Tuning a minibinder against a Nocardioides anti-anti-sigma factor

The target was an anti-anti-sigma factor from Nocardioides: MTTSVHTLSDVGATGDADGATIRLVGSFDARCTAEVRDALHALLAEHRTVVVDLAEVHGVDLTALRVLAAASHQAQREGHHVVLRGCGPAVRRLLHLSHLIRAVEVERVAVPA

The starting design was a 71-residue minibinder: SLPSEEEEELIDKIEDIVHEKTIKYIEESGLSFSSYVDIFAKFFKEYNIENGLEKLYEEHEEEYKKLEKEN

This is the structural model for those sequences.
Amino acid sequence: MTTSVHTLSDVGATGDADGATIRLVGSFDARCTAEVRDALHALLAEHRTVVVDLAEVHGVDLTALRVLAAASHQAQREGHHVVLRGCGPAVRRLLHLSHLIRAVEVERVAVPA
Amino acid sequence: SLPSEEEEELIDKIEDIVHEKTIKYIEESGLSFSSYVDIFAKFFKEYNIENGLEKLYEEHEEEYKKLEKEN
């Protein structure tokens, strides 16, 4: 099992009214979705925006992505945001192919045209 | 392996259109978000076929099958 979920409470997960970050490491799949969902719910209760940092995620499955999409949709209905950071090409491609790319908010690289 | 810049822009626009239609349908129908992917897939297929983009749709489906085999 190479799945790790790290809440970055000392980087902005607490005491930051505008945001908090959940950092995922390894495989983000069905085995950790309950933990991630619980962390998102707890942070969204205290923060307007929660960032899910995927930069160190090596594998992801559709179940895990659906959990993020459902959380993002519910957050938007309540005026909050779940934003995905560090989506590599493989994760972005899976989001497109699974039809979830617009159900989540993906942080865009701020590069002027 | 990557789509062209022009194809990426087209896919992006289609995904925006289909997303908005999907959300509107779910909200108007009283459905749960668990229906999102299935409804999106239906509208995505319909949109591409109705607009002469069946090749784009078929390429999407083939690429998904490759991802399933690789994982």
């Amino acid at each position: 099992m190479t799945t790790s979920v790290h809440t970055l409470s000392d980087v902005g997960a607490t005491g930051d009214a505008d945001g908090a970050t959940i950092r995922l490491v390894g495989s983000f799949d069905a085995r950790c979705t309950a933990e991630v969902r619980d962390a998102l719910h707890a942070l969204l209760a205290e923060h307007r925006t929660v960032v899910v940092d995927l930069a160190e995620v090596h594998g992801v499955d559709l179940t895990a992505l659906r959990v993020l999409a459902a959380a993002s949709h519910q957050a938007q209905r309540e005026g909050h945001h779940v934003v995905l950071r560090g989506c590599g090409p493989a994760v972005r491609r899976l989001l497109h192919l699974s039809h979830l790319i617009r159900a989540v908010e993906v942080e865009r690289v701020a590069v002027p045209a | 392996s990557l789509p062209s810049e022009e194809e990426e822009e087209l896919i992006d626009k289609i995904e925006d259109i289909v997303h908005e239609k999907t959300i509107k349908y779910i909200e108007e129908s009283g459905l749960s978000f668990s229906s999102y992917v299935d409804i999106f897939a239906k509208f995505f297929k319909e949109y591409n076929i109705e607009n002469g983009l069946e090749k784009l749709y078929e390429e999407h489906e083939e690429e998904y099958k490759k991802l399933e085999k690789e994982n």

However plausible they look, the structures and binding effects here are computed predictions, not measurements.

The first mutant changed glutamate 15 to aspartate, tyrosine 64 to phenylalanine and leucine 67 to phenylalanine. All told, it was predicted to bind more strongly. In helix 1, the shorter Asp15 kept a hydrogen bond to target His96 and added contact with target Ile101. In helix 3, both phenylalanines lay against the target's leucines, a natural setting for oily rings. No swap could claim sole credit, and all three went forward as the current lead.

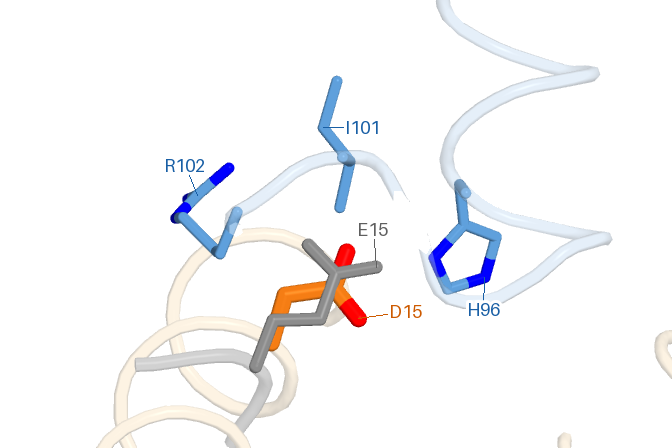
Glutamate 15 to aspartate, with the old side chain gray, the new one orange, and target His96, Ile101 and Arg102 blue. Only one of the repeated predictions is pictured each time, with dashes for its possible hydrogen bonds; a bond that most other predictions lack is treated as absent in the text.

Next came aspartate 12 to glutamate, phenylalanine 64 to leucine and glutamate 68 to phenylalanine. Compared with the current lead, this binder lost predicted affinity. Phe68 reached target Leu62, but Leu64 let go of it. The longer Glu12 also lost the salt bridge to target Arg102, a possible cause of the decline.

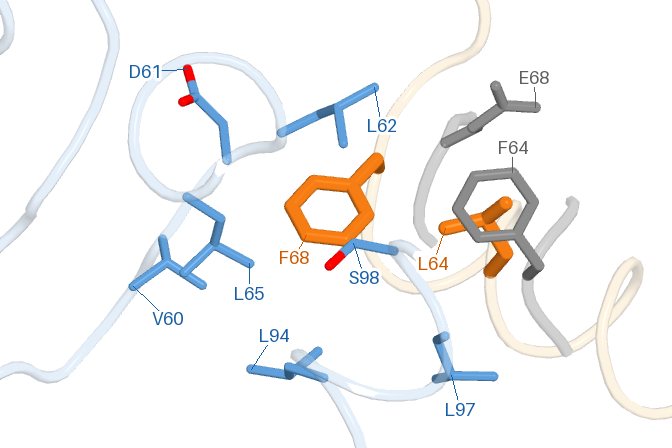
Phenylalanine 64 to leucine and glutamate 68 to phenylalanine, near target Leu62 and Leu97.

With glutamate 68 to leucine and asparagine 71 to aspartate, the binder was expected to grip about the same. These end positions had only grazed the target around Val60 to Leu62, so there was probably little to lose. Neither swap was kept.

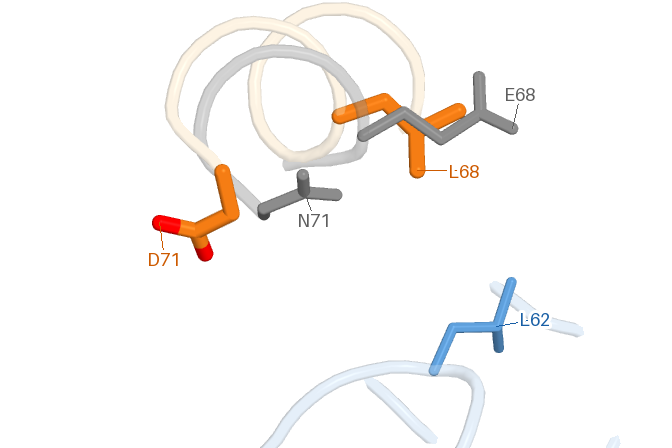
Glutamate 68 to leucine and asparagine 71 to aspartate, with target Leu62.

Another mutant paired aspartate 15 to histidine with glutamate 63 to aspartate. Judged against the current lead, its modelled hold was far looser. His15 lost target His96 and Arg102, while the shorter Asp63 kept a salt bridge to target Arg93 but no longer reached target Leu97.

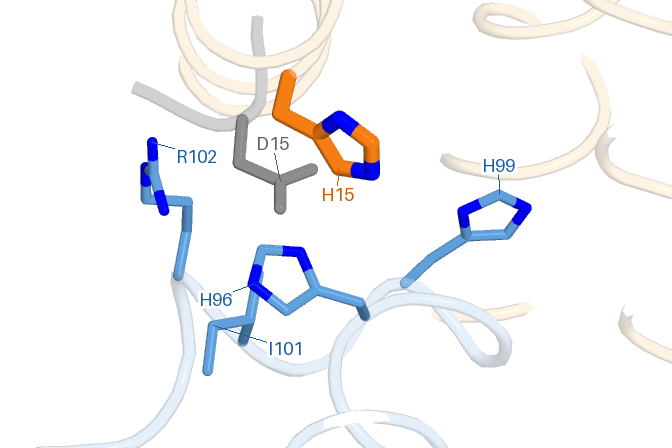
Aspartate 15 to histidine, near target His96, Ile101 and Arg102.

Aspartate 15 to histidine returned alongside valine 37 to tyrosine. This was one to drop, predicted to bind far worse. His15 shed the same partners, Tyr37 in helix 2 traded the target's Leu100 for its Arg66 and Ser98, and binder Asp12 lost its salt bridge. The repeat suggested that histidine was a poor substitute for an acid beside target Arg102.

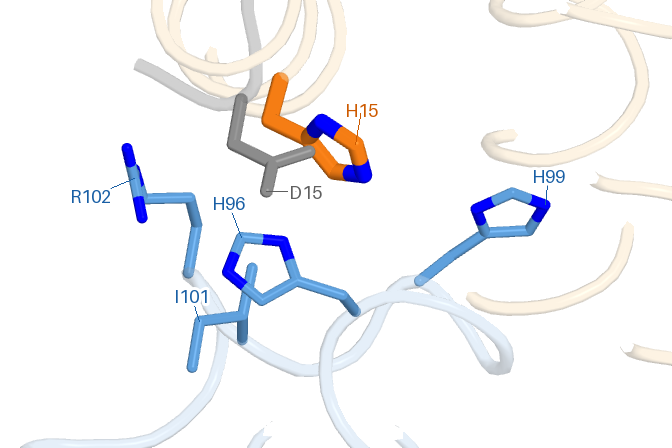
Aspartate 15 to histidine, with target His96, His99, Ile101 and Arg102.

The mutant with leucine 2 to tyrosine, phenylalanine 64 to leucine and phenylalanine 67 to leucine showed poorer computed binding. Tyr2 moved from the target's Arg93 to its Leu97, and neither new leucine held target Leu62. Binder Asp15 also lost its hydrogen bond, and a new salt bridge from binder Asp38 to target Arg66 apparently did not compensate.

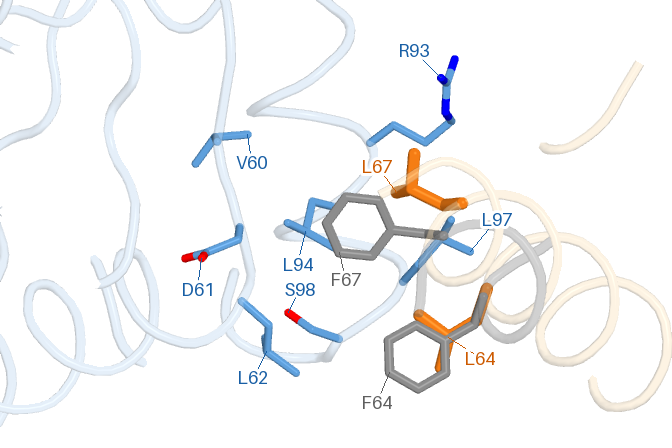
Phenylalanines 64 and 67 to leucine, near target Leu62, Leu94 and Leu97.

Aspartate 12 to lysine came with tyrosine 36 to leucine. Overall, this mutant was predicted to bind far more weakly, and it could not be placed reliably on the target. Tyr36 had rested on target Ala103, and Asp12 had paired with target Arg102, which would plausibly repel a lysine.

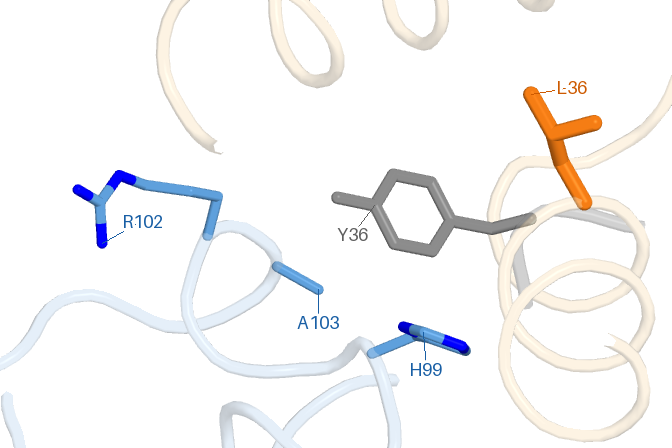
Tyrosine 36 to leucine, overlaid on the earlier pose near target His99, Arg102 and Ala103.

Then came phenylalanine 33 to threonine and histidine 60 to isoleucine. Relative to the current lead, the predicted loss of affinity was large. Phe33 had covered the target's Ala69, Ala70, His73 and Ala103, and His60 had hydrogen-bonded to the backbone of target Leu97. No dependable pose emerged to show what the replacements did.

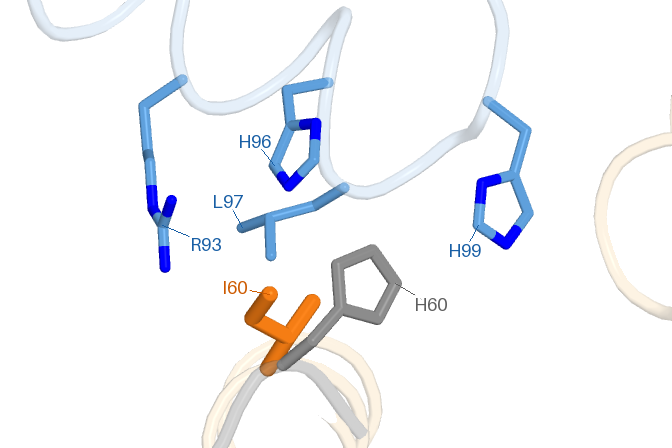
Histidine 60 to isoleucine, overlaid on the earlier pose near target His96 and Leu97.

With proline 3 to leucine and phenylalanine 33 to arginine, the modelled grip was far worse. The binder sat differently, with Leu3 against the target's Arg93 and Leu97, and Arg33 beside its His81 and Glu105. A charged side chain probably did not suit the alanine-rich patch that Phe33 had covered.

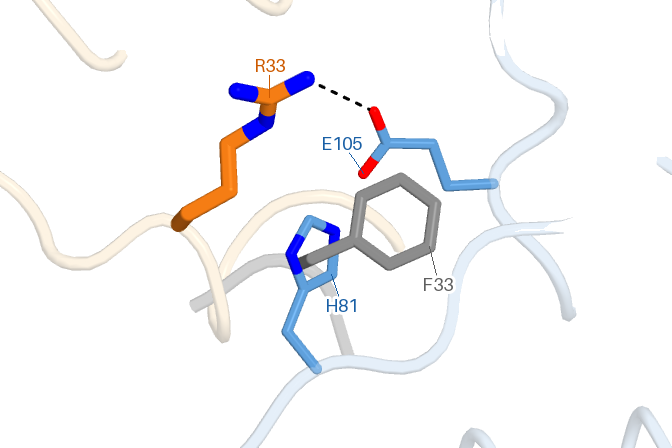
Phenylalanine 33 to arginine near target His81 and Glu105, with the old binder laid onto the new pose.

Phenylalanine 33 to glutamine was combined with glutamate 63 to aspartate. Against the current lead, the predicted hold was much looser. Gln33 kept target His73 but lost the alanines, again suggesting a need for a broad, nonpolar side chain. Asp63 also fell short of target Leu97, so the blame may have been shared.

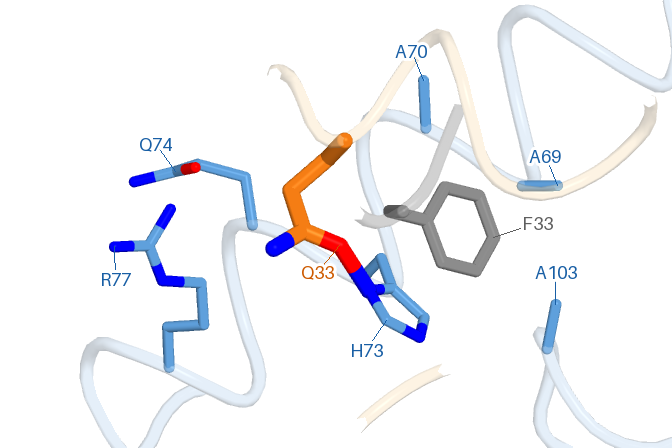
Phenylalanine 33 to glutamine, near target Ala69, Ala70, His73 and Ala103.

The next mutant carried aspartate 15 to glycine, glutamate 63 to asparagine and glutamate 68 to aspartate. It was a discard, expected to bind worse. Gly15 had no side chain to bond with target His96, neutral Asn63 gave up the salt bridge to target Arg93, and Asp68 made no lasting contact.

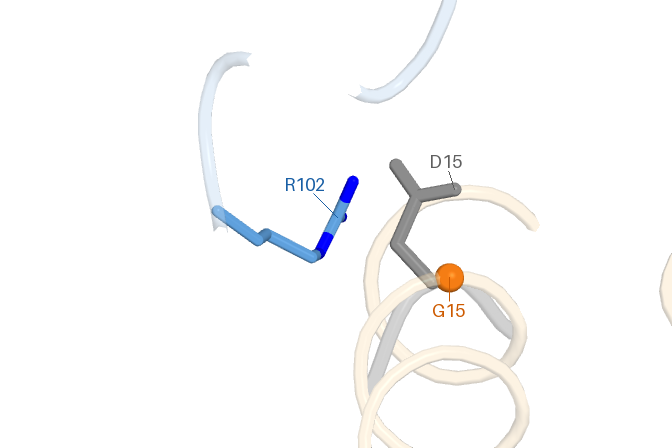
Aspartate 15 to glycine near target Arg102, with the old binder laid onto the new pose.

Proline 3 to aspartate, phenylalanine 64 to alanine and phenylalanine 67 to serine together left predicted binding essentially unchanged. Asp3 lost target Arg93, Ala64 retained only target Leu97, and Ser67 merely brushed the surface. The contacts did not explain why removing both rings cost so little. The current lead stayed.

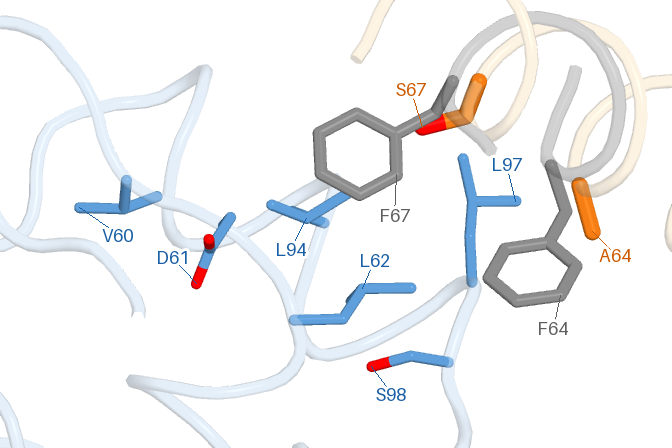
Phenylalanine 64 to alanine and phenylalanine 67 to serine, near target Leu62, Leu94 and Leu97.

Tyrosine 36 to isoleucine, phenylalanine 40 to isoleucine and phenylalanine 67 to tyrosine followed. Altogether, the mutant was predicted to bind far more weakly, with no trustworthy pose. The old rings had met the target at Ala103, at His99, and at Leu62 and Leu94, respectively. Losing the helix 2 aromatics may have mattered, though neither was tested alone.

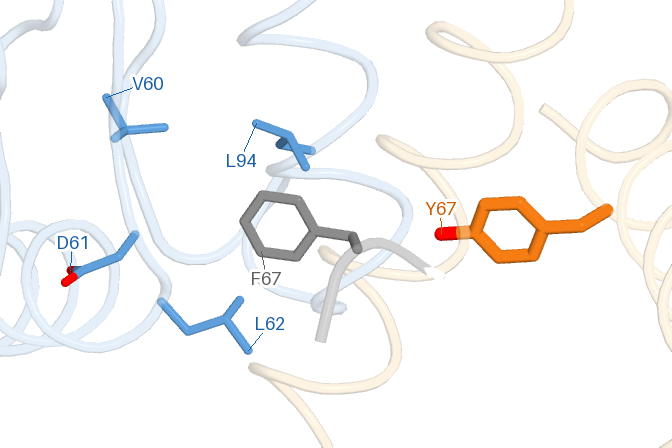
Phenylalanine 67 to tyrosine, overlaid on the earlier pose near target Leu62 and Leu94.

Compared with the current lead, the binder carrying aspartate 15 to lysine and phenylalanine 67 to leucine showed a large loss of computed affinity. Lys15 lost target His96 and Ile101 and put a positive charge beside target Arg102, probably an unfavorable pairing. Leu67 exchanged the target's Leu62 for its Arg93 and Leu97.

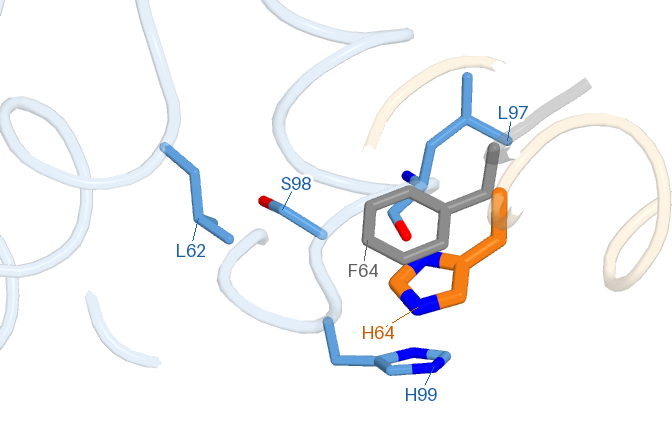
Phenylalanine 64 to histidine, near target Leu62, Leu97 and Ser98.

A separate mutant, made just before that one, carried phenylalanine 40 to tyrosine and phenylalanine 64 to histidine, and was expected to grip worse than the current lead. Tyr40 still touched target His99. His64 hydrogen-bonded to the backbone of target Leu97 but lost target Leu62 and Ser98, while binder His60 lost its own backbone bond. The contacts singled out no cause.

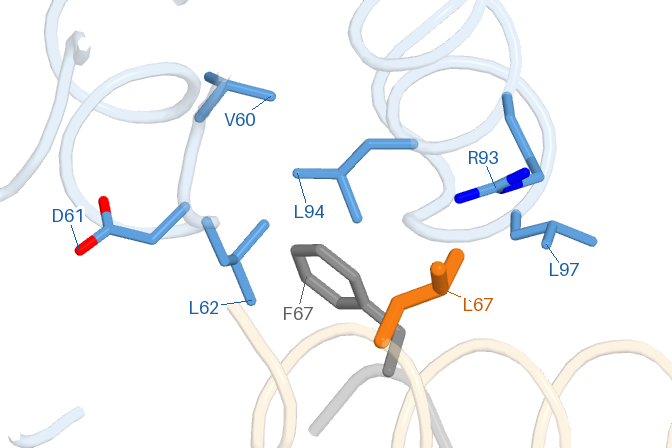
Phenylalanine 67 to leucine, near target Leu62, Arg93, Leu94 and Leu97.

Aspartate 12 to glutamate was joined by tyrosine 36 to isoleucine and alanine 41 to asparagine. Judged against the current lead, the modelled hold was far looser, and no reliable pose was found. Ala41 had only skimmed target His99. Every mutant that replaced Tyr36 had lost a clear pose, hinting that its ring mattered more than its modest contact with target Ala103 implied.

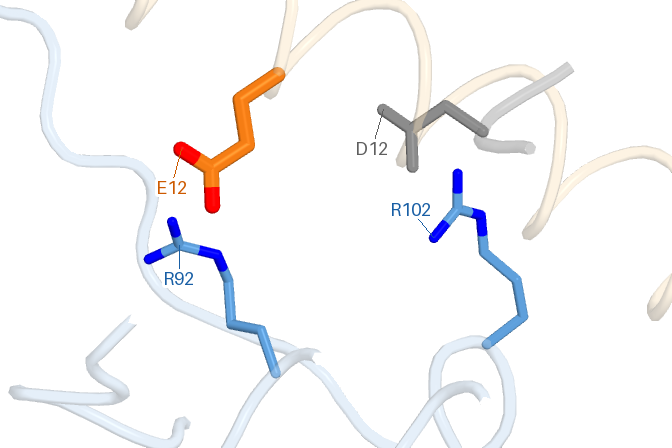
Aspartate 12 to glutamate, overlaid on the earlier pose near target Arg92 and Arg102.

Serine 34 to aspartate came with histidine 60 to aspartate. This was a keeper, predicted to bind better. Asp60 gave up the backbone bond to target Leu97 but still leaned on that residue, and it gained a salt bridge to target Arg93 and a hydrogen bond to target His96. Position 34 stayed clear of the target, so Asp60 was the likelier contributor, though it was not isolated. Both swaps entered the current lead.

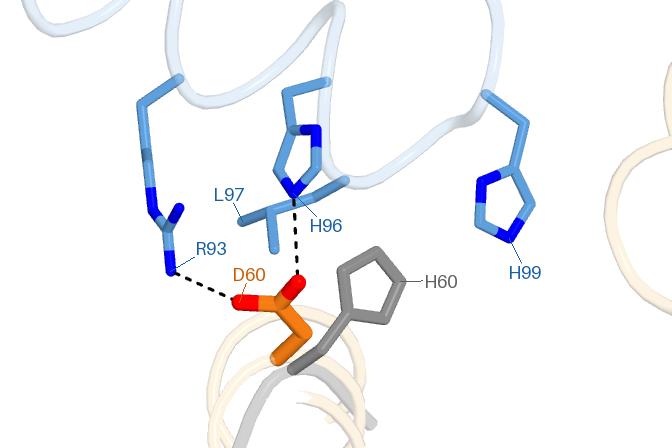
Histidine 60 to aspartate, near target Arg93, His96 and Leu97.

The mutant with leucine 10 to isoleucine and valine 37 to phenylalanine showed much poorer predicted binding. Position 10 remained off the interface, but Phe37 left the target's His99 and Leu100 for its Leu62, Arg66 and Ser98. The pose shifted, and the binder lost the Asp12 salt bridge and Asp15 hydrogen bond. As with tyrosine, a ring seemed too bulky here.

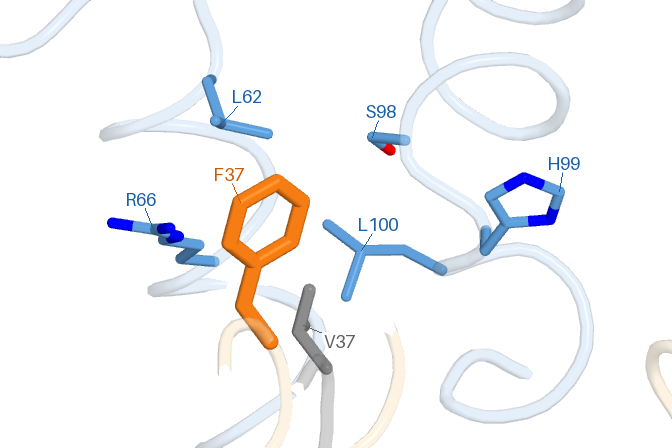
Valine 37 to phenylalanine, near target Leu62, Arg66, Ser98 and Leu100.

Aspartate 15 to glutamate was paired with glutamate 63 to glutamine. All told, this mutant was expected to bind more weakly. Glu15 kept its bond to target His96 but lost target Ile101. Gln63 reduced the salt bridge with target Arg93 to a hydrogen bond and slipped off target Leu97.

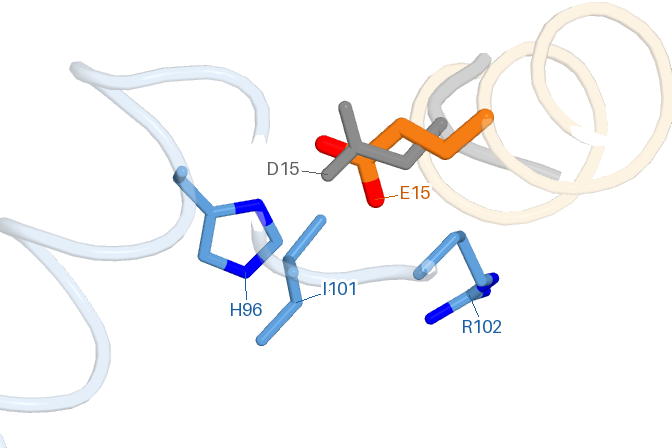
Aspartate 15 to glutamate, near target His96, Ile101 and Arg102.

The best design overall carried Asp15, Asp34, Asp60, Phe64 and Phe67, and was predicted to bind far better than the start, with a confidently modelled interface: SLPSEEEEELIDKIDDIVHEKTIKYIEESGLSFDSYVDIFAKFFKEYNIENGLEKLYEEDEEEFKKFEKEN

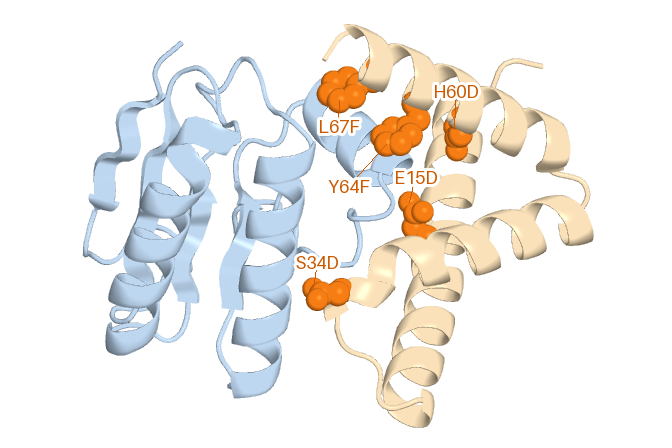
The final complex, with the target pale blue, the binder pale orange and side chains that differ from the start as orange spheres.

Although the swaps always came in groups, the predictions favored a recognizable pattern. Acids faced the target's arginines, with binder Asp12, Asp15 and Asp16 around target Arg102, and binder Asp60 and Glu63 at target Arg93. Asp15 and Asp60 also hydrogen-bonded to target His96. Length seemed to count, with aspartate preferred at 12 and 15 and glutamate at 63.

On binder helix 2, the predictions favored Phe33 over the target's alanine patch, aromatics at 36 and 40, and a compact valine at 37. Binder Phe64 and Phe67 suited the target's leucines but appeared dispensable in one combination. The changes to avoid were lysine at 12 or 15, histidine at 15, polar or charged residues at 33, loss of the ring at 36, and a bulky ring at 37.